Engineer: The target is DddL, a dimethylpropiothetin dethiomethylase. Its sequence is: MSDDMMGDVPEDGSAAAAPPVTVDTAGAVSAPSRLRDHPNWYYLLREFYELYRFLPSGGSDRIRGHQRAVRERISALIQTNALLRFGACEEKPVTAYLRRVLDEGRVEKHAPVIRAIDAVRASLNWQYGYDKIPRGLSQKFAYAEIAGPNAPIHSEAVILGLVLFAPGCTYPTHAHDGITESYVCLSGAVSENHQGVYAPGSLIFNPPGQHHRITVSDREPSLLAYAWIGTREKLSHQKMAFSRAPRKRA

Our starting minibinder has 66 residues: MKKDLKSASFEEKVKVVKKAEKKLIKKLGSKNLSVIIDDNGKIKVIFGDKTIEVIIVDDKIELIKE

Where does it sit?

Analyst: Its first helix and first strand lie along the target's strands and loops around Val197 and Ser217, while its loops reach target Lys109 and the stretch from Phe54 to Gly59. All the structures and binding outcomes here come from a prediction model, not from measurement.

Engineer: Take D39E, in a binder loop where Asp39 rests against target Gln195. Would that mature affinity?

Analyst: No, predicted affinity stays flat, so the starting design remains the incumbent. Glu39 keeps the contact and adds a backbone hydrogen bond to Gln195. The charge is unchanged, and the extra length seems to matter little.

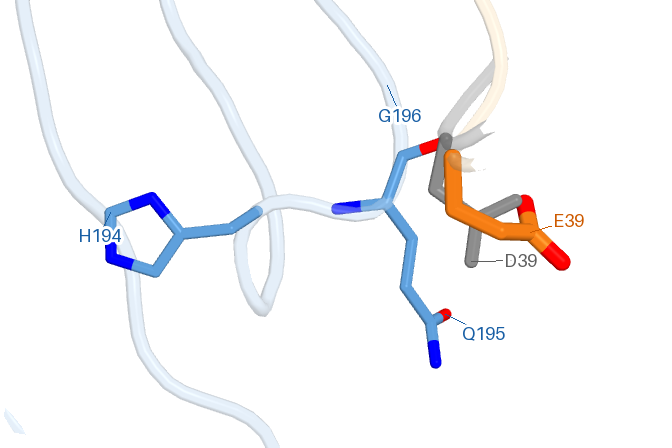
D39E near target His194, Gln195 and Gly196, with the old side chain gray, the new one orange and target residues blue. Dashes in these pictures mark polar contacts in a single prediction; the text counts only contacts that most of the models share.

Engineer: In the binder's first strand, Ser34 hydrogen-bonds to the backbone of target Gly201 and touches Ser202. Does S34N raise, lower or preserve binding?

Analyst: It preserves predicted binding. Asn34 trades the Gly201 bond for one to target Lys109 and touches Pro56 and Ser202, probably an even exchange. Binder Asp49 also gains a hydrogen bond to target Ser57 and a salt bridge to Arg64, without net benefit.

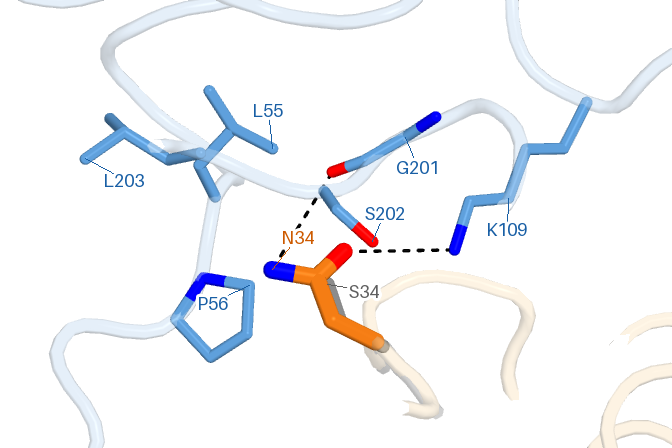
S34N among target Pro56, Lys109, Gly201 and Ser202.

Engineer: Phe47, in the binder's second strand, only grazes target Pro56. Does the F47Y variant show enhanced affinity over the incumbent?

Analyst: No, it is predicted to be comparable. Tyr47 grazes Pro56 too, and its hydroxyl finds no target partner.

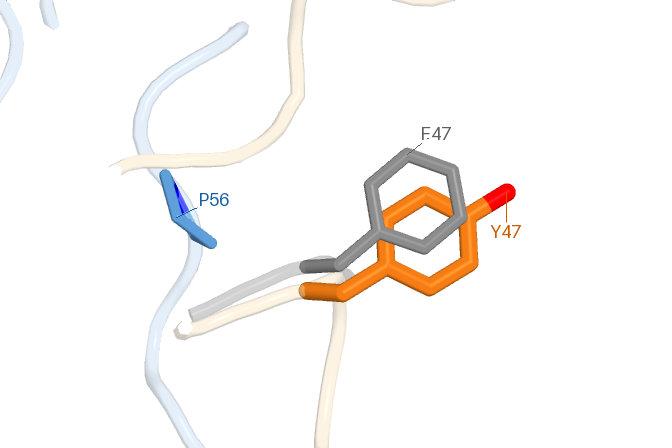
F47Y beside target Pro56.

Engineer: Now K18F/E21P/K31R. In the binder's helix, Lys18 forms a salt bridge with target Glu220, and Glu21 forms one with Lys109 while lying near Glu108. Binder Lys31, in a loop, has a backbone hydrogen bond with Lys109. Is this affinity-maturing?

Analyst: No, predicted affinity erodes severely, and the model cannot place the binder reliably. Neither phenylalanine nor proline can form a salt bridge, and proline may disrupt the helix, but the edits' effects cannot be separated.

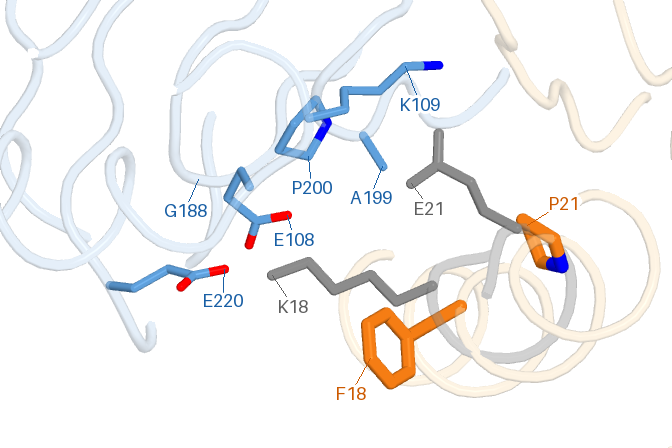
K18F and E21P overlaid on the incumbent's pose, near target Glu108, Lys109 and Glu220.

Engineer: F10W/K13R/E21V stays within that helix. Binder Phe10 nestles among target Ala189, Val190, Ser191, Val197, Val216 and Ser217, Lys13 leans on Val197, and Glu21 pairs with Lys109. Which way does binding go?

Analyst: Down, in the prediction. Trp10 keeps most of the patch but loses Ser217, Arg13 still meets Val197, and Val21 merely brushes target Ala199. The lost salt bridge or the bulkier ring could be responsible.

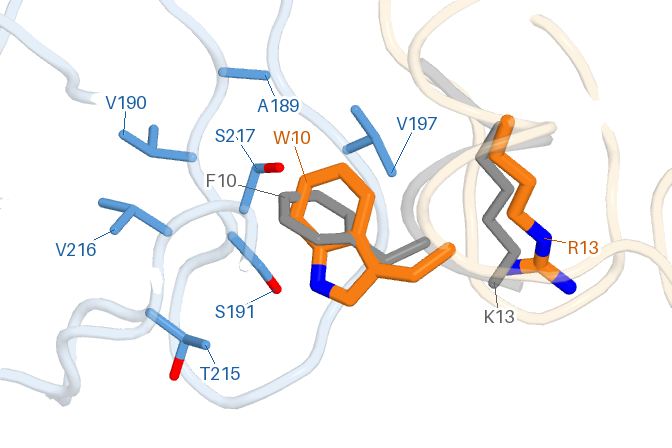
F10W and K13R against target Ala189, Val190, Ser191, Val197, Val216 and Ser217.

Engineer: Thr51, in the binder's third strand, hydrogen-bonds to the backbone of target Gly58. Is affinity enhanced with T51V?

Analyst: Yes, greatly enhanced in the prediction, and this variant becomes the incumbent. Val51 lies against Gly58, and binder Asp49 gains a salt bridge to target Arg64. That bridge also appeared with S34N, so it is unlikely to be the whole explanation. Valine has threonine's shape, favors strands and has no hydroxyl to strip of water, which may suit this spot better.

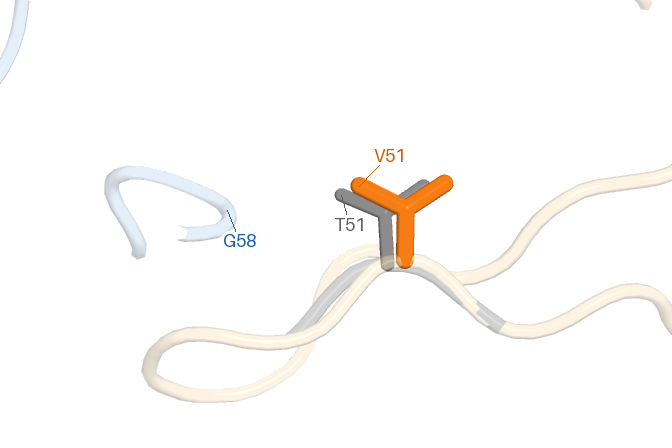
T51V beside target Gly58.

Engineer: With Val51 in place, consider F10L, at the binder ring that spans the target patch from Ala189 to Ser217. Does it mature affinity?

Analyst: No, it erodes predicted affinity. Leu10 reaches only target Val197 and Ser217, and binder Asp49 loses its bridge to Arg64. Leucine is hydrophobic but probably too small to cover this patch.

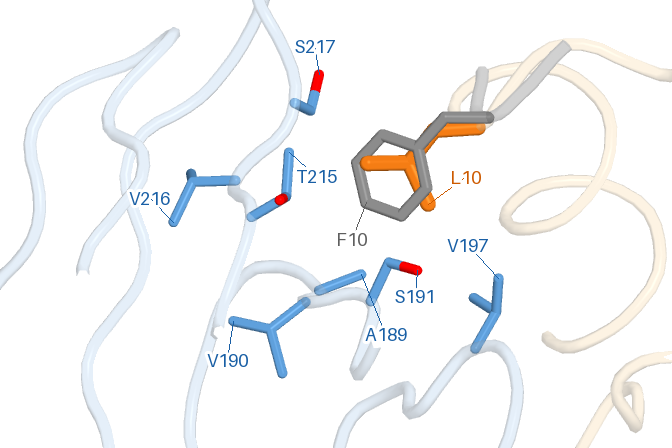
F10L facing target Ala189, Val190, Ser191, Val197, Val216 and Ser217.

Engineer: Next is D4N/E21D/D39E. Binder Asp4, in a loop, has no lasting target contact. Glu21 pairs with target Lys109 near Glu108, and Asp39 now only skims Asn193, His194 and Gly196. Is binding raised, lowered or preserved?

Analyst: Raised, by prediction, so these edits join Val51 in the incumbent. Asn4 stays off the target, and Glu39 rests on target His194. Asp21 keeps the Lys109 bridge, touches Ala199 and no longer sits close to Glu108. A shorter acid may keep the attraction while easing repulsion. D39E alone was neutral earlier, but no variant isolates the source of this gain.

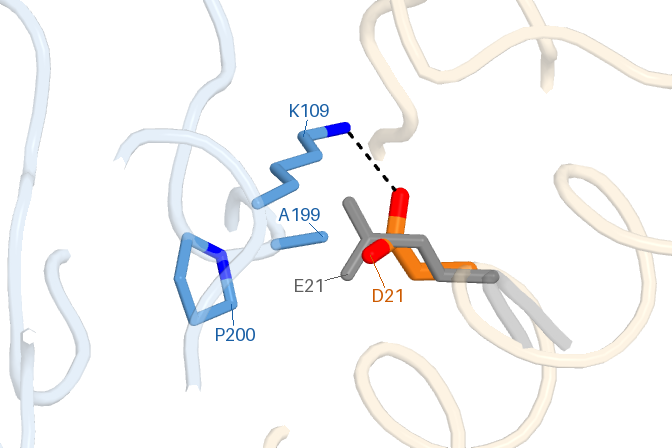
E21D near target Lys109, Ala199 and Pro200.

Engineer: Glu11, in the binder's helix, hydrogen-bonds to target Ser217 and the Asp218 backbone and touches Arg219, though it lies near Asp218's negative charge. Does E11G beat the incumbent?

Analyst: No, predicted affinity is diminished. Gly11 makes no persistent contact, and binder Val17, Ser34 and Ile36 each lose an interaction, although Ser34 regains its bond to target Gly201. Glutamate's hydrogen bonds probably outweigh the repulsion, and glycine may also loosen the helix.

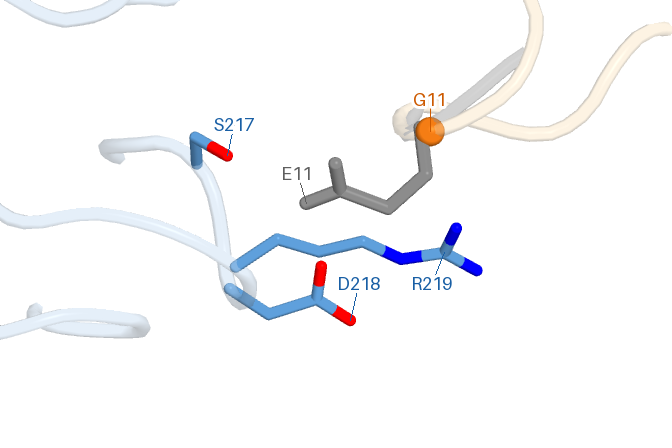
E11G beside target Ser217, Asp218 and Arg219.

Engineer: What about N32S/S34I/I36L? Binder Asn32, in a loop, touches target Phe54. In the first strand, Ser34 touches target Ser202 and bonds to the Leu203 backbone, while Ile36 covers Gln195, Gly196 and Tyr198. Would affinity mature?

Analyst: No, it is predicted to erode. Ser32 adds a hydrogen bond to the Phe54 backbone, and Ile34 touches target Pro56, Tyr198, Ser202 and Leu203. But Ile34 cannot make serine's hydrogen bond, and Leu36 retains only Tyr198. Either loss might outweigh the new contacts.

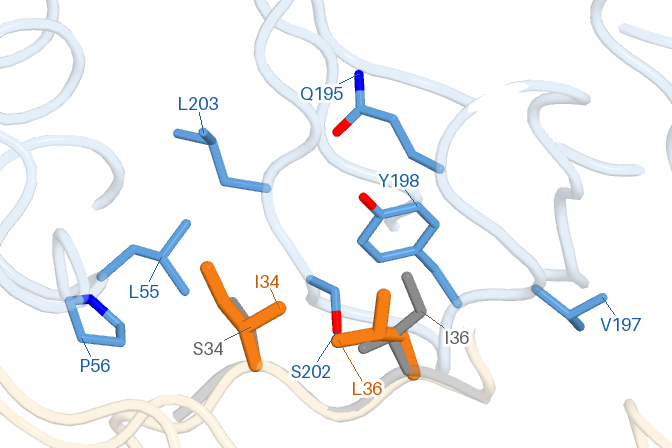
S34I and I36L near target Pro56, Gln195, Tyr198, Ser202 and Leu203.

Engineer: V35A/I36A/I46V shortens strand residues. Binder Val35 makes backbone hydrogen bonds with target Ala199 and Ser202, Ile36 covers Gln195, Gly196 and Tyr198, and Ile46 meets Pro56. What happens to binding?

Analyst: The prediction lowers it sharply. Ala35 keeps the Ala199 bond but not the one to Ser202, Ala36 touches only Tyr198, and Val46 still meets Pro56. Alanine offers less surface and favors strands less, so the pairing with the target may weaken, though no edit is isolated.

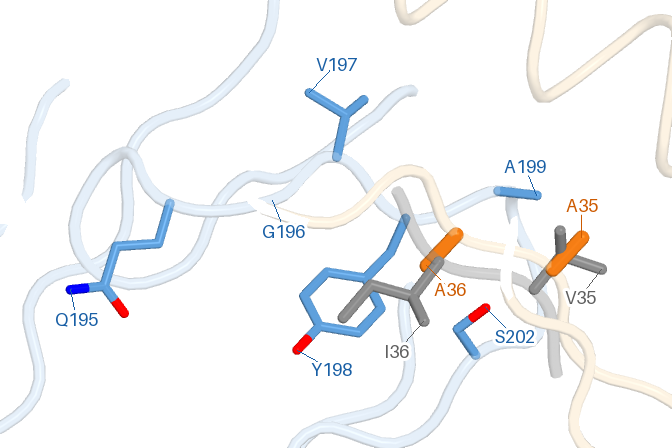
V35A and I36A along target Gln195, Gly196, Tyr198, Ala199 and Ser202.

Engineer: Val17, in the binder's helix, sits against target Tyr198 and Ala199. Does the V17M variant show enhanced affinity?

Analyst: No, predicted affinity is greatly diminished. Met17 keeps both contacts and adds target Val197, while binder Ile36 loses Gln195. The contacts hardly explain so large a drop; perhaps the longer chain crowds a tight space.

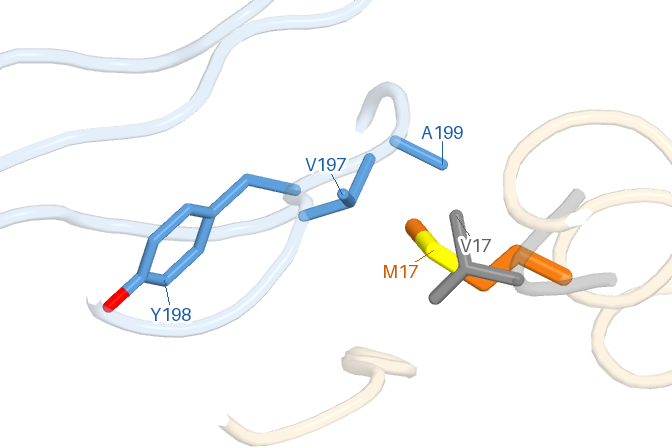
V17M against target Val197, Tyr198 and Ala199.

Engineer: Now I37Y/D49H/V51S. Binder Ile37 pairs backbones with target Val197. Asp49, in a loop, bonds to target Ser57 and the Gly59 backbone and bridges to Arg64, and Val51 lies on Gly58. Is this affinity-maturing?

Analyst: No, predicted affinity erodes heavily. Tyr37 keeps the backbone bond, but His49 only brushes Gly58 and Gly59, and Ser51 loses stable contact. Releasing this target loop is a plausible cause, although the tyrosine could contribute.

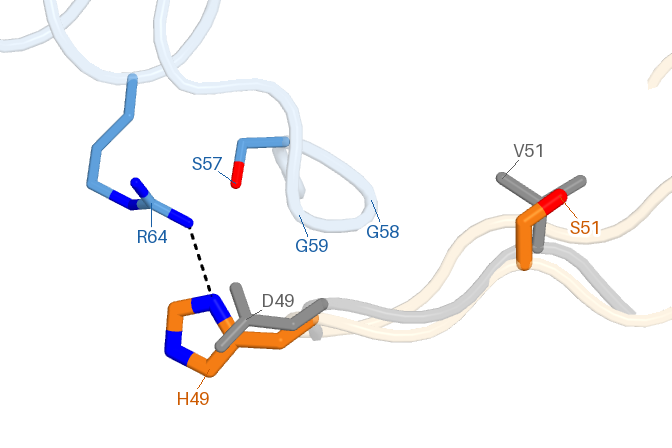
D49H and V51S near target Ser57, Gly58, Gly59 and Arg64.

Engineer: In V35Q/I36S/G48S, binder Val35 starts out bonded to target Ala199 and Ser202, and Ile36 covers Gln195, Gly196 and Tyr198. Gly48, in a binder loop, pairs backbones with target Gly58. Does binding rise, fall or hold?

Analyst: It falls steeply in the prediction. Gln35 loses its backbone bonds, Ser36 keeps only Tyr198, and Ser48 bonds to target Ser57 and Gly59 instead. As with the alanines, replacing the branched hydrophobic pair may unsettle the strand, but a shifted loop could matter too.

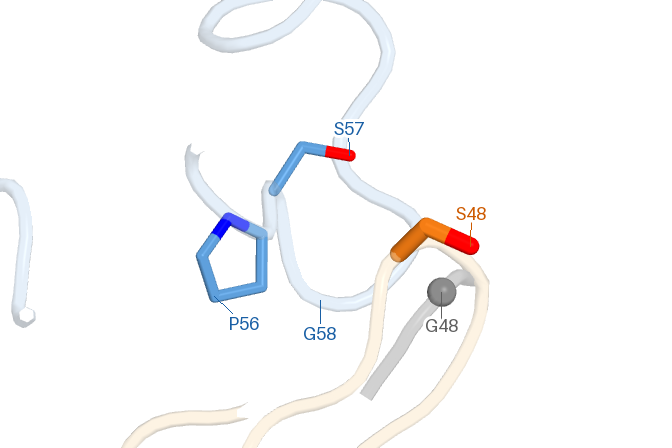
G48S beside target Pro56, Ser57 and Gly58.

Engineer: Asp38, in the binder's first strand, just skims target Gln195 and Gly196. Is affinity enhanced by D38R?

Analyst: No, it is predicted to be comparable. Arg38 only skims Gln195, so the reversed charge probably has little to act on.

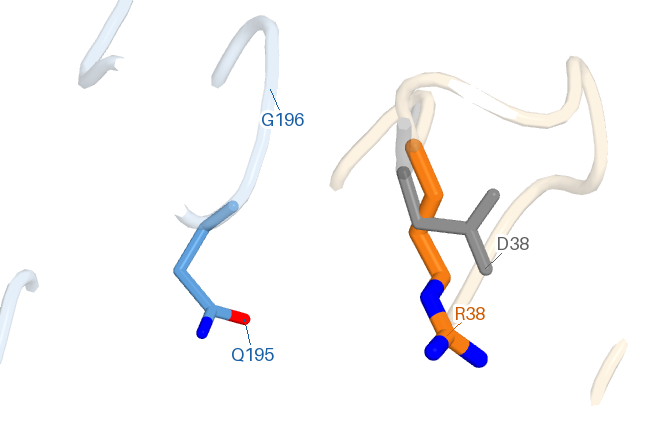
D38R near target Gln195 and Gly196.

Engineer: Which design comes out best overall?

Analyst: The one carrying D4N/E21D/D39E/T51V. It is predicted to bind far better than the start, with a confidently modelled interface. Its sequence is: MKKNLKSASFEEKVKVVKKADKKLIKKLGSKNLSVIIDENGKIKVIFGDKVIEVIIVDDKIELIKE

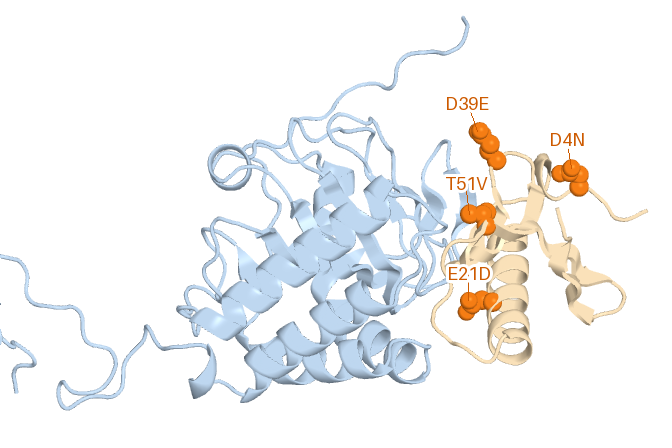
The final complex, with the target pale blue, the binder pale orange and side chains that differ from the start as orange spheres.

Engineer: So what does this target want from a binder?

Analyst: In the binder's helix, the predictions favor phenylalanine at 10 for the patch around target Val197, glutamate at 11 for Ser217, and compact valine at 17 against Tyr198 and Ala199. At the binder's position 51, they favor valine over threonine against target Gly58.

From combined edits, and so less certainly, they favor binder Val35 and Ile36 in the strand that pairs with the target, and complementary charges: binder Lys18 for target Glu220, Asp21 for Lys109 and Asp49 for Arg64. Binder positions 34, 38, 39 and 47 each tolerate the lone edit tried there.

The predictions argue against leucine at 10, glycine at 11 and methionine at 17, and more tentatively against proline in the helix or small or polar residues at 35 and 36. Extra contacts alone do not ensure better predicted binding.